The binder covered a surface of Exosporium protein C formed by helical stretches and the loops beside them, with a strand contributing at one point. Exposed hydrophobic side chains lay there among acidic, basic and small polar ones. The binder was a 126-residue nanobody, numbered sequentially along its chain rather than by an antibody scheme.

Target sequence, possibly one domain of the protein: MKTIEVYTTNDKFVVRTEDFEPALLNKELNNGEITTVLIDYLIISRLDVKRVVVLDEIVDNSVKKVKVSLRNGQSVEIPVEADFDIKFLNAQLNSSSVTTVLIGSNIYQKFEVVQVVLIKEEPKEPEQPPVTEPEQPTDPVTPPTTEETPGTTEQL

Starting nanobody: QVQLVESGGGLVQAGDSLRLSCAASGRINDDYSMAWFRQAPGKEREFVAAIPLIVGTTYYADSVRGRFTISKDNAKNTVNLRMNSLKSEDTAIYYCAAERLATSYTTRYAKNYDYWGQGTQVTVSS

Structure prediction before any mutation:
């Protein structure tokens, strides 16, 4: 049983299904021979599907991850297989025949993807009990808290 | 529609080399990954090697890494499998397959492949 979110231009739908096959769905979303896709109870125009994201994905700290930044300003970390090939993804993002890409178990329209960063974990060193406070900056030199204040020159 | 036709199978002795070719009829563009799978009698079909055409990176099963080489010939629209240092356990029917819009992790699994050849027998005698 998987819970997925299907994002269209103006709507978000929640689907619970036992038969989620994201690689197959991504192939349908890129199939110029069809007009709509069926996702459980949803019939959606193929080109209106912006994102399909899985919510109950198991994340292991030892797995390779990517950070995906989206056009709406959100970022998400997505676990990927050990043999994930960022060059392969880059080539698909640059292909004129590709509408959506599969990253991990999630599907994104190509133009929703602004940035993909491969996160490489360093080997974990044995932990030592702290015996003294490590050298670290004292409070006043830390960057200020970045809270927005009204009236900045930020533009929409 | 894509049709795939394998050739180059046969009977060889252990230690020999053999080259398989897979000819595609129809339009194969850069969106495809081409692969070889094999099936020995009484066993499940297993992944051998793949080459996604959009990037050209090659993937191999551990049992064949260093002995087999997958390559593409764009002029002939063929994908070849050069098999060196053959062993009796390489005996199988070898299938060419094509998957549209593969990823690095879908390319190893037969269920993701859209088109299949009819297979060519490779027999390695000891």
């Amino acid at each position: 049983m998987k819970t997925i979110e299907v994002y269209t231009t103006n709507d978000k739908f929640v689907v619970r299904t036992e038969d989620f096959e994201p690689a197959l769905l991504n192939k349908e979303l890129n199939n110029g021979e069809i007009t709509t896709v069926l996702i459980d109870y949803l019939i959606i125009s193929r080109l209106d599907v912006k994102r399909v994201v899985v919510l109950d994905e198991i994340v292991d700290n030892s797995v390779k991850k990517v950070k995906v930044s989206l056009r709406n300003g959100q970022s998400v970390e997505i676990p990927v297989e050990a043999d994930f090939d960022i060059k392969f993804l880059n080539a698909q993002l640059n292909s004129s025949s590709v509408t959506t890409v599969l990253i991990g178990s999630n599907i994104y329209q190509k133009f929703e993807v602004v940035q993909v960063v491969l996160i490489k974990e360093e080997p974990k060193e044995p932990e030592q009990p702290p015996v003294t406070e490590p050298e670290q900056p004292t409070d006043p030199v830390t960057p200020p808290t970045t809270e927005e204040t009204p009236g900045t020159t930020e533009q929409l | 529609q894509v049709q795939l036709v394998e050739s180059g199978g046969g009977l060889v002795q252990a230690g020999d080399s053999l080259r398989l070719s897979c000819a595609a009829s129809g339009r194969i563009n850069d969106d495809y990954s081409m692969a070889w799978f094999r099936q020995a009698p009484g066993k499940e079909r297993e992944f051998v090697a793949a080459i996604p055409l959009i990037v050209g990176t090659t993937y191999y099963a551990d049992s064949v890494r260093g002995r087999f080489t997958i390559s593409k010939d764009n002029a002939k629209n063929t994908v070849n499998l050069r098999m060196n240092s053959l062993k009796s356990e390489d005996t199988a029917i070898y299938y060419c397959a094509a998957e549209r819009l593969a990823t690095s992790y879908t390319t190893r699994y037969a269920k993701n492949y859209d088109y299949w050849g009819q297979g060519t027998q490779v027999t390695v005698s000891s």

All the structures and outcomes here are model predictions, and experiments might show something different.

At the start, the binder's CDR1 reached target S95 and S97, CDR2 lay over the helix carrying target F88, and CDR3 spread from target E21 and K27 across to L102 and D83. Each step changed the reference, meaning the best design up to that point, and was compared with it.

## Step 1: I54K, S104Y and N112R

With I54K in CDR2 and S104Y and N112R in CDR3, the nanobody was less likely to bind, by the model. Binder I54 had rested against target F88, A91 and Q92, S104 had hydrogen-bonded to the backbone of target D83 and D85, and N112 had bonded through its own backbone to target K27. The variant could not be placed reliably. A charge on a hydrophobic patch or a ring in a serine's space could have been responsible, but neither was isolated.

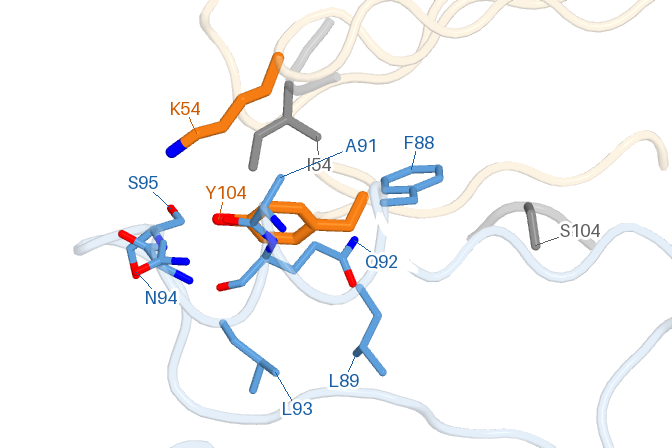
S104Y and I54K overlaid on the earlier pose near target F88, A91 and Q92, with old side chains gray, new ones orange and target residues blue. Here and below, any dashes link polar atoms that lie close in one sampled model; some don't hold up in repeat predictions, and the text doesn't count them.

## Step 2: R108Y

R108Y, in CDR3, left predicted affinity about the same. The arginine had formed a salt bridge with target D83, which the tyrosine only grazed. As the pose shifted, binder Y59 took up contact with target F88 while I54 lost it, and binder Y105 left target G104. The salt bridge appeared dispensable, and the starting design remained the reference.

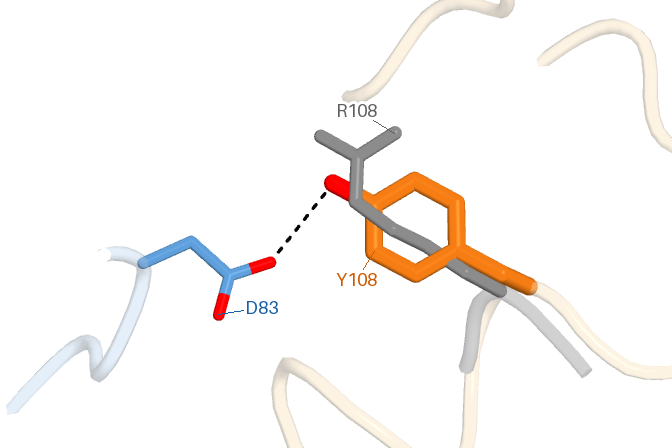
R108Y beside target D83.

## Step 3: D31N

The CDR1 change D31N made no real difference to the modelled interface. Asparagine kept the aspartate's hydrogen bonds to target S95 and S97, although the pose moved and binder E99 no longer lay against target K27. Serine hydroxyls can pair with an amide as well as a carboxylate, so the charge seemed unnecessary. The change was not kept.

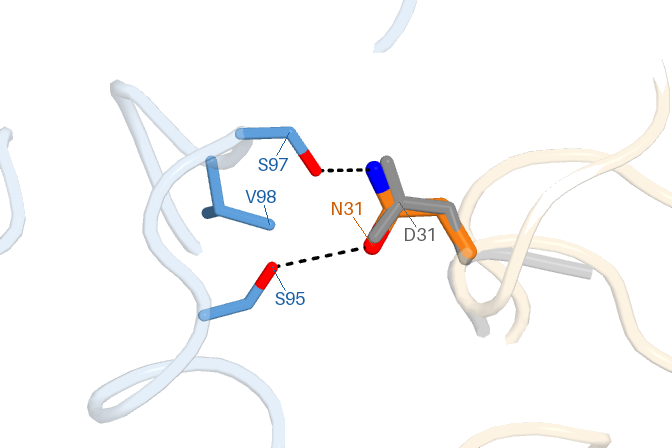
D31N with target S95, S97 and V98, the old binder overlaid on the new pose.

## Step 4: T107I

After T107I in CDR3, predicted affinity was far higher. Neither threonine nor isoleucine made a steady contact with the target, and the shifted pose actually lost the salt bridge from binder D114 to target K27. The contacts did not explain the gain, though a more hydrophobic side chain may have helped the loop settle against the nanobody itself. This variant became the reference.

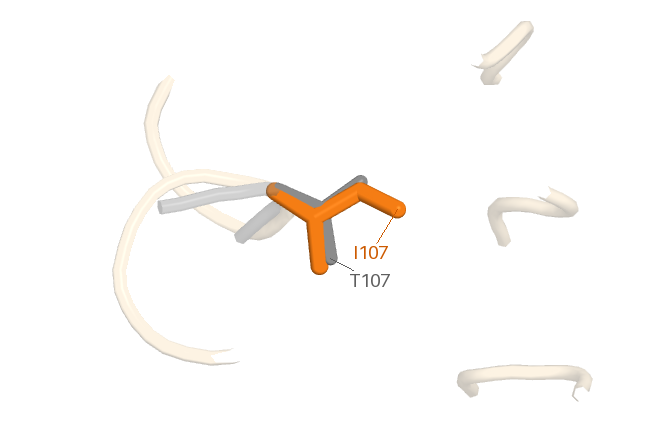
T107I, with no target residue close enough to be drawn.

## Step 5: L101E

The modelled interface deteriorated sharply with L101E in CDR3. Glutamate lay against target N30 just as leucine had, so no lost contact accounted for the result. One plausible reading is that partly burying a carboxylate cost it hydration without supplying a salt bridge in return.

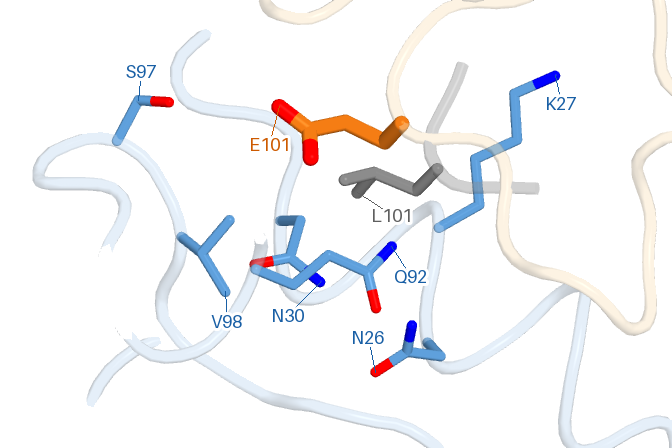
L101E among target N26, K27, N30, Q92, S97 and V98.

## Step 6: R27P, P52A and E99R

Combining R27P in CDR1, P52A in CDR2 and E99R in CDR3 made binding much less likely, by the model. Binder R27 had had no steady partner, but P52 had sat against target F88 and E99 had formed a salt bridge with target K27. No reliable pose emerged. Putting arginine opposite a lysine was an obvious suspect, although adding one proline and removing another could also have reshaped the loops.

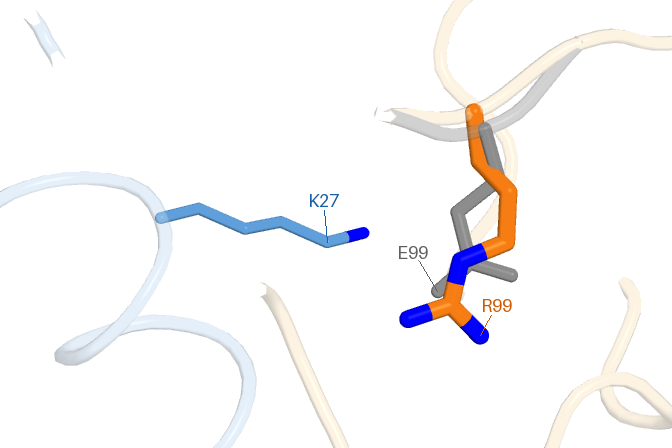
E99R near target K27, with the variant overlaid on the earlier pose.

## Step 7: I54T, T57H and L101E

I54T and T57H in CDR2, together with L101E, gave a far lower predicted affinity. In the reference, binder I54 touched target F88 and A91, T57 hydrogen-bonded to target D85, and L101 touched target N30. The variant's position on the target was too uncertain to read new contacts. Since L101E had been very damaging alone, this step said little about the CDR2 changes.

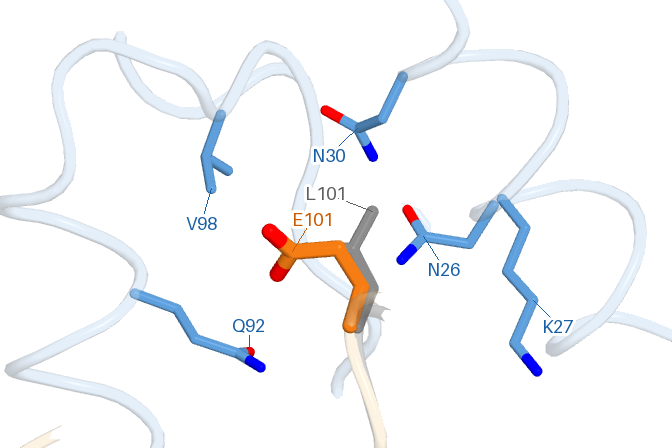
L101E near target K27, N30 and V98, with the variant overlaid on the earlier pose.

## Step 8: I54L

I54L alone, in CDR2, lowered predicted affinity. Isoleucine had contacted target F88 and A91, whereas leucine contacted A91 and Q92 and left the aromatic ring. The two side chains have the same size and similar hydrophobicity, which suggested that shape mattered, with isoleucine's branch close to the backbone fitting this helix face better.

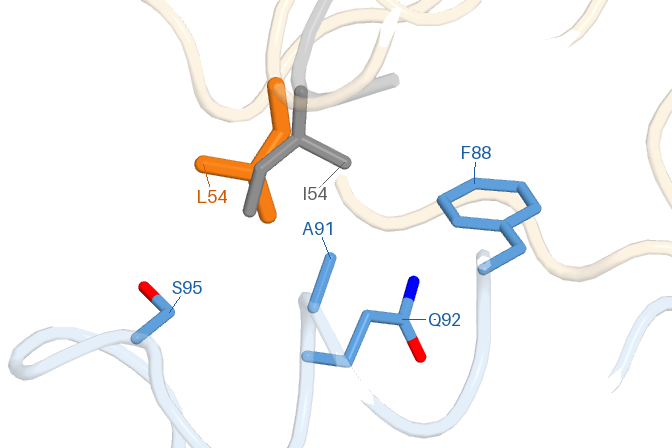
I54L beside target F88, A91, Q92 and S95.

## Step 9: D31G

With D31G in CDR1, the modelled interface deteriorated. The hydrogen bonds to target S95 and S97 went with the side chain, and glycine made no lasting contact in their place. Given that asparagine had been tolerated, the likely cost was the missing polar group, perhaps along with a more flexible loop.

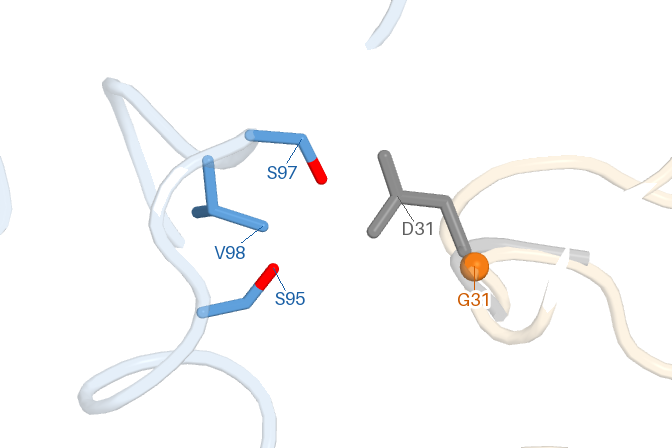
D31G opposite target S95, S97 and V98.

## Step 10: D31Q

D31Q at the same position also left the nanobody less likely to bind, by the model. Glutamine bonded to target S97, including its backbone, but not to S95. Binder D114 regained its salt bridge to target K27, while E99 stopped resting against that lysine. Glutamine is asparagine with an extra methylene, so the site seemed to prefer a short polar side chain.

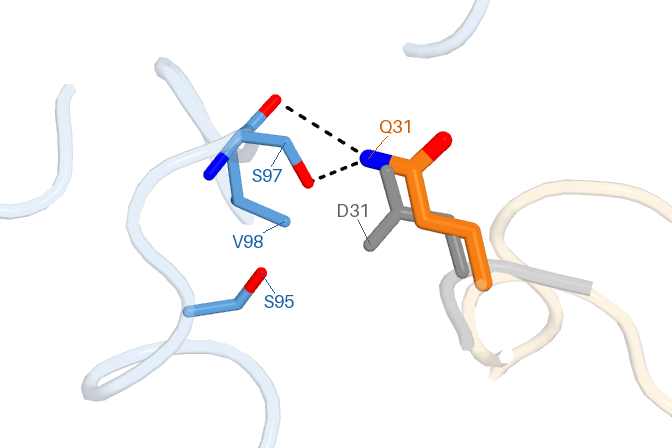
D31Q with target S95, S97 and V98.

## Step 11: N112Y

N112Y, in CDR3, improved the modelled interface greatly. Asparagine had offered only a backbone hydrogen bond to target K27, whereas tyrosine lay across target A23, L24 and K27. In the shifted pose, the backbone of binder R100 bonded to K27, and binder K111 recovered the salt bridge to target E21 seen at the start. The ring probably paid off by covering hydrophobic helix surface, including the lysine's aliphatic stem. The design carrying T107I and N112Y became the reference.

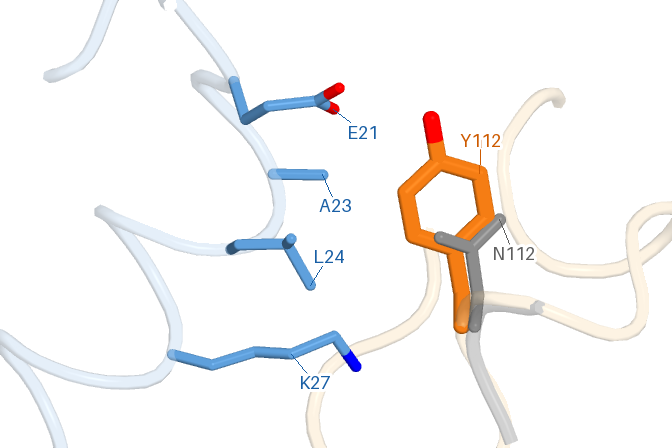
N112Y with target E21, A23, L24 and K27.

## Step 12: V55E

Predicted affinity fell with V55E in CDR2. Valine had sat against target F88, while glutamate only brushed target K87 and formed no salt bridge with it. Binder T57 also lost its hydrogen bond to target D85. A hydrophobic contact had apparently been traded for a poorly paired charge in the neighbourhood of an acidic residue.

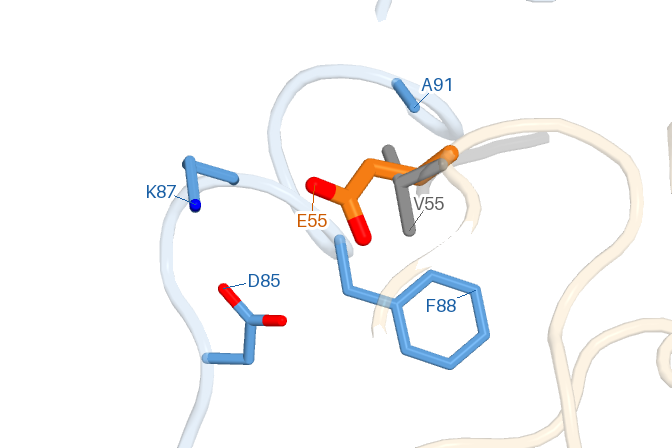
V55E near target D85, K87, F88 and A91.

## Step 13: T103I

The CDR3 change T103I made the nanobody far less likely to bind, by the model. Isoleucine touched target L102 as threonine had, but over in CDR2, I54 came away from target F88 and T57 no longer nestled against target D85. A hydrophobic neighbour was evidently no guarantee that a larger hydrophobic residue would fit. The extra bulk may have propped the binder away from the surface, or the hydroxyl may have supported the loop.

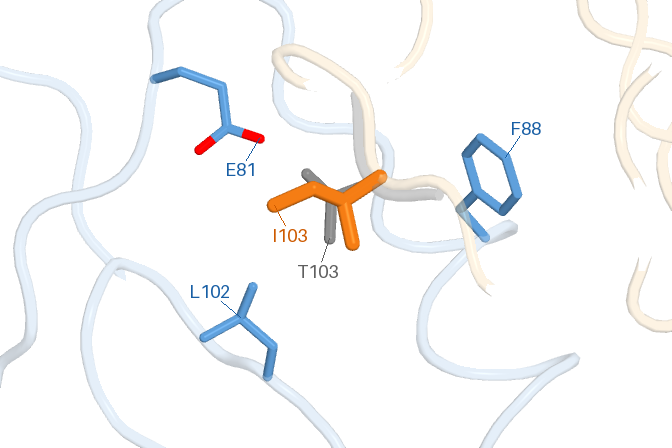
T103I among target E81, F88 and L102.

## Step 14: S33K, L101I and D114S

When S33K in CDR1 was joined by L101I and D114S in CDR3, the modelled interface deteriorated severely. Binder S33 had been at the fringe of target F88, L101 had touched target N30, and D114 had had no steady partner. The variant found no dependable pose. A long, charged lysine might have crowded the region around F88, but its effect could not be separated from the others.

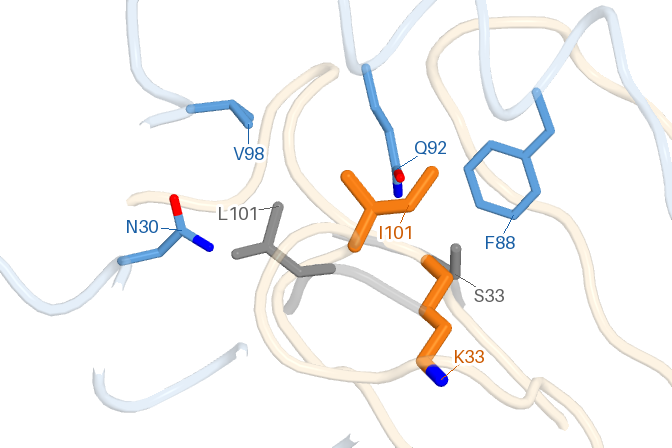
L101I and S33K near target N30, F88, Q92 and V98, with the variant overlaid on the earlier pose.

## Step 15: R108H

By the model, R108H in CDR3 left the nanobody about as likely to bind as before. Histidine replaced the salt bridge to target D83 with a hydrogen bond. Together with the earlier tyrosine result, this suggested that the position was tolerant, perhaps because an exposed ion pair gains little in competition with water. Arginine stayed in the reference.

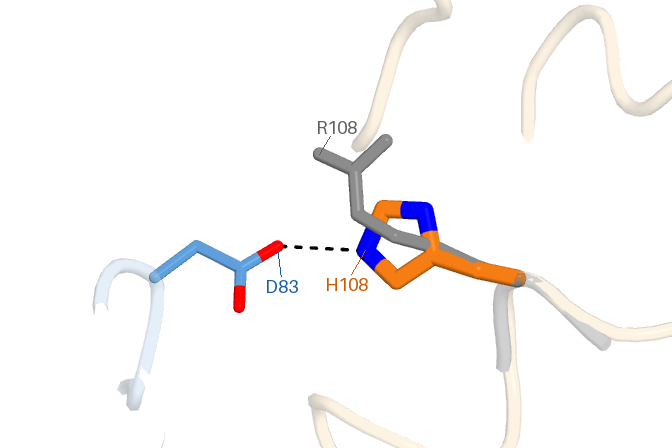
R108H beside target D83.

## Step 16: Y105W

Predicted affinity was essentially unchanged by Y105W in CDR3. Tyrosine had hydrogen-bonded through its backbone to target E81. In a shifted pose, tryptophan instead lay against target A23, E81 and L102. The added surface may simply have offset the lost bond, and the change was not carried forward.

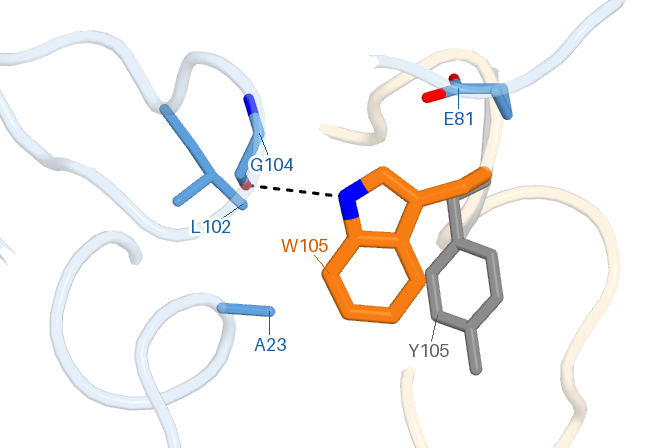
Y105W with target A23, E81, L102 and G104.

## Step 17: T103D, S104V and Y112S

T103D, S104V and Y112S, all in CDR3, brought predicted affinity far below that of the reference. Binder D103 kept the contact with target L102 and added a hydrogen bond to target N26. V104 touched target F84 but lacked the serine's bonds to the backbone of D83 and D85. S112 held on to target K27 while uncovering A23 and L24.

The pose shifted, giving binder V55 and Y59 new contacts but weakening the hold of D31, T57 and E99 in the model. Losing the ring at 112 probably contributed, given step 11, although the three changes were not separated.

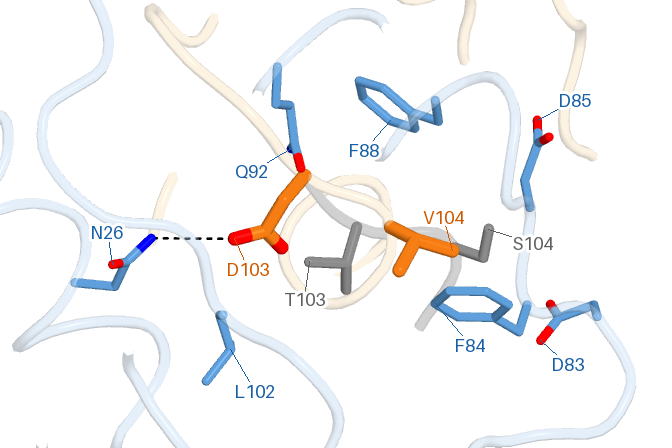
S104V and T103D among target N26, D83, F84, D85 and L102.

## Step 18: T57S, L101Y and K111R

With T57S in CDR2 and L101Y and K111R in CDR3, the modelled interface improved. Binder S57 kept the hydrogen bond to target D85 with less packing, and R111 preserved the salt bridge to target E21. Y101 retained leucine's contact with target N30, extended to V98, and hydrogen-bonded to the backbone of N30 and S97.

As the pose adjusted, binder V55 reached target K87 and A91, and Y59 bonded to D85. Binder D31 lost target S95, R100 lost its bond to N30, and S104 eased away from E81. Tyrosine's combination of a ring and a hydroxyl was an attractive explanation, but no variant tested it alone. All three changes were kept.

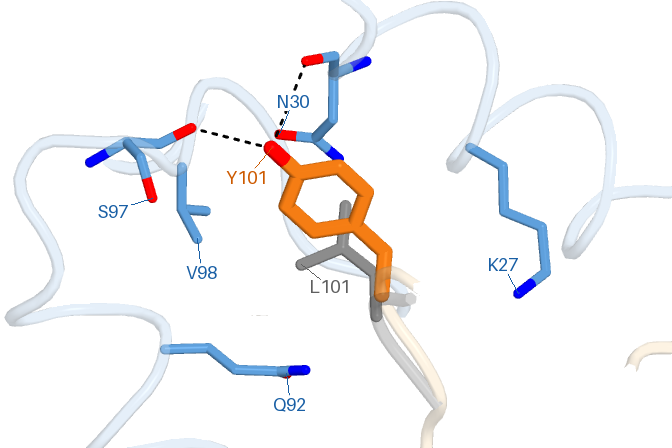
L101Y among target K27, N30, Q92, S97 and V98.

## What the predictions favor

The best design overall carried T57S, L101Y, T107I, K111R and N112Y. Its interface was modelled with confidence, and its predicted affinity was far higher than that of the starting nanobody.

Final nanobody: QVQLVESGGGLVQAGDSLRLSCAASGRINDDYSMAWFRQAPGKEREFVAAIPLIVGSTYYADSVRGRFTISKDNAKNTVNLRMNSLKSEDTAIYYCAAERYATSYTIRYARYYDYWGQGTQVTVSS

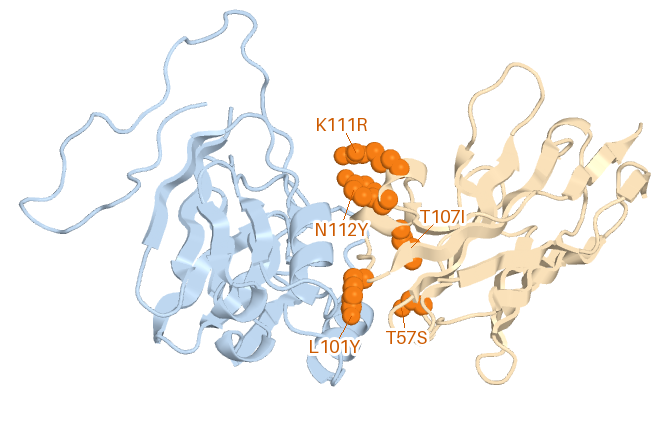
The whole final complex, with the target pale blue, the binder pale orange and the side chains that differ from the start shown as orange spheres.

The predictions favored covering two hydrophobic patches on the target's helices. Target A23, L24 and K27 suited an aromatic ring at binder position 112. Target F88 and A91 suited the compact nonpolar group of binder P52, I54 and V55, where even leucine at 54 was a poorer fit. Isoleucine at binder 107 was also strongly favored, though it made no steady target contact.

Around those patches, the preferred designs had a short polar residue at binder 31 for target S97, a small hydroxyl residue at 57 for target D85, and threonine at 103 against target L102. Tyrosine at 101 spanned target N30 and V98, with support only from a combined change. Binder S104 bonded to the target backbone, E99 paired with target K27, and a basic residue at 111 paired with target E21, although none of these positions was varied alone. Positions 105 and 108 tolerated the substitutions tried without gaining from them.

The changes to avoid, by the model, were glutamate at binder 55 or 101, the bulkier isoleucine at 103, and either removing or lengthening the side chain at 31.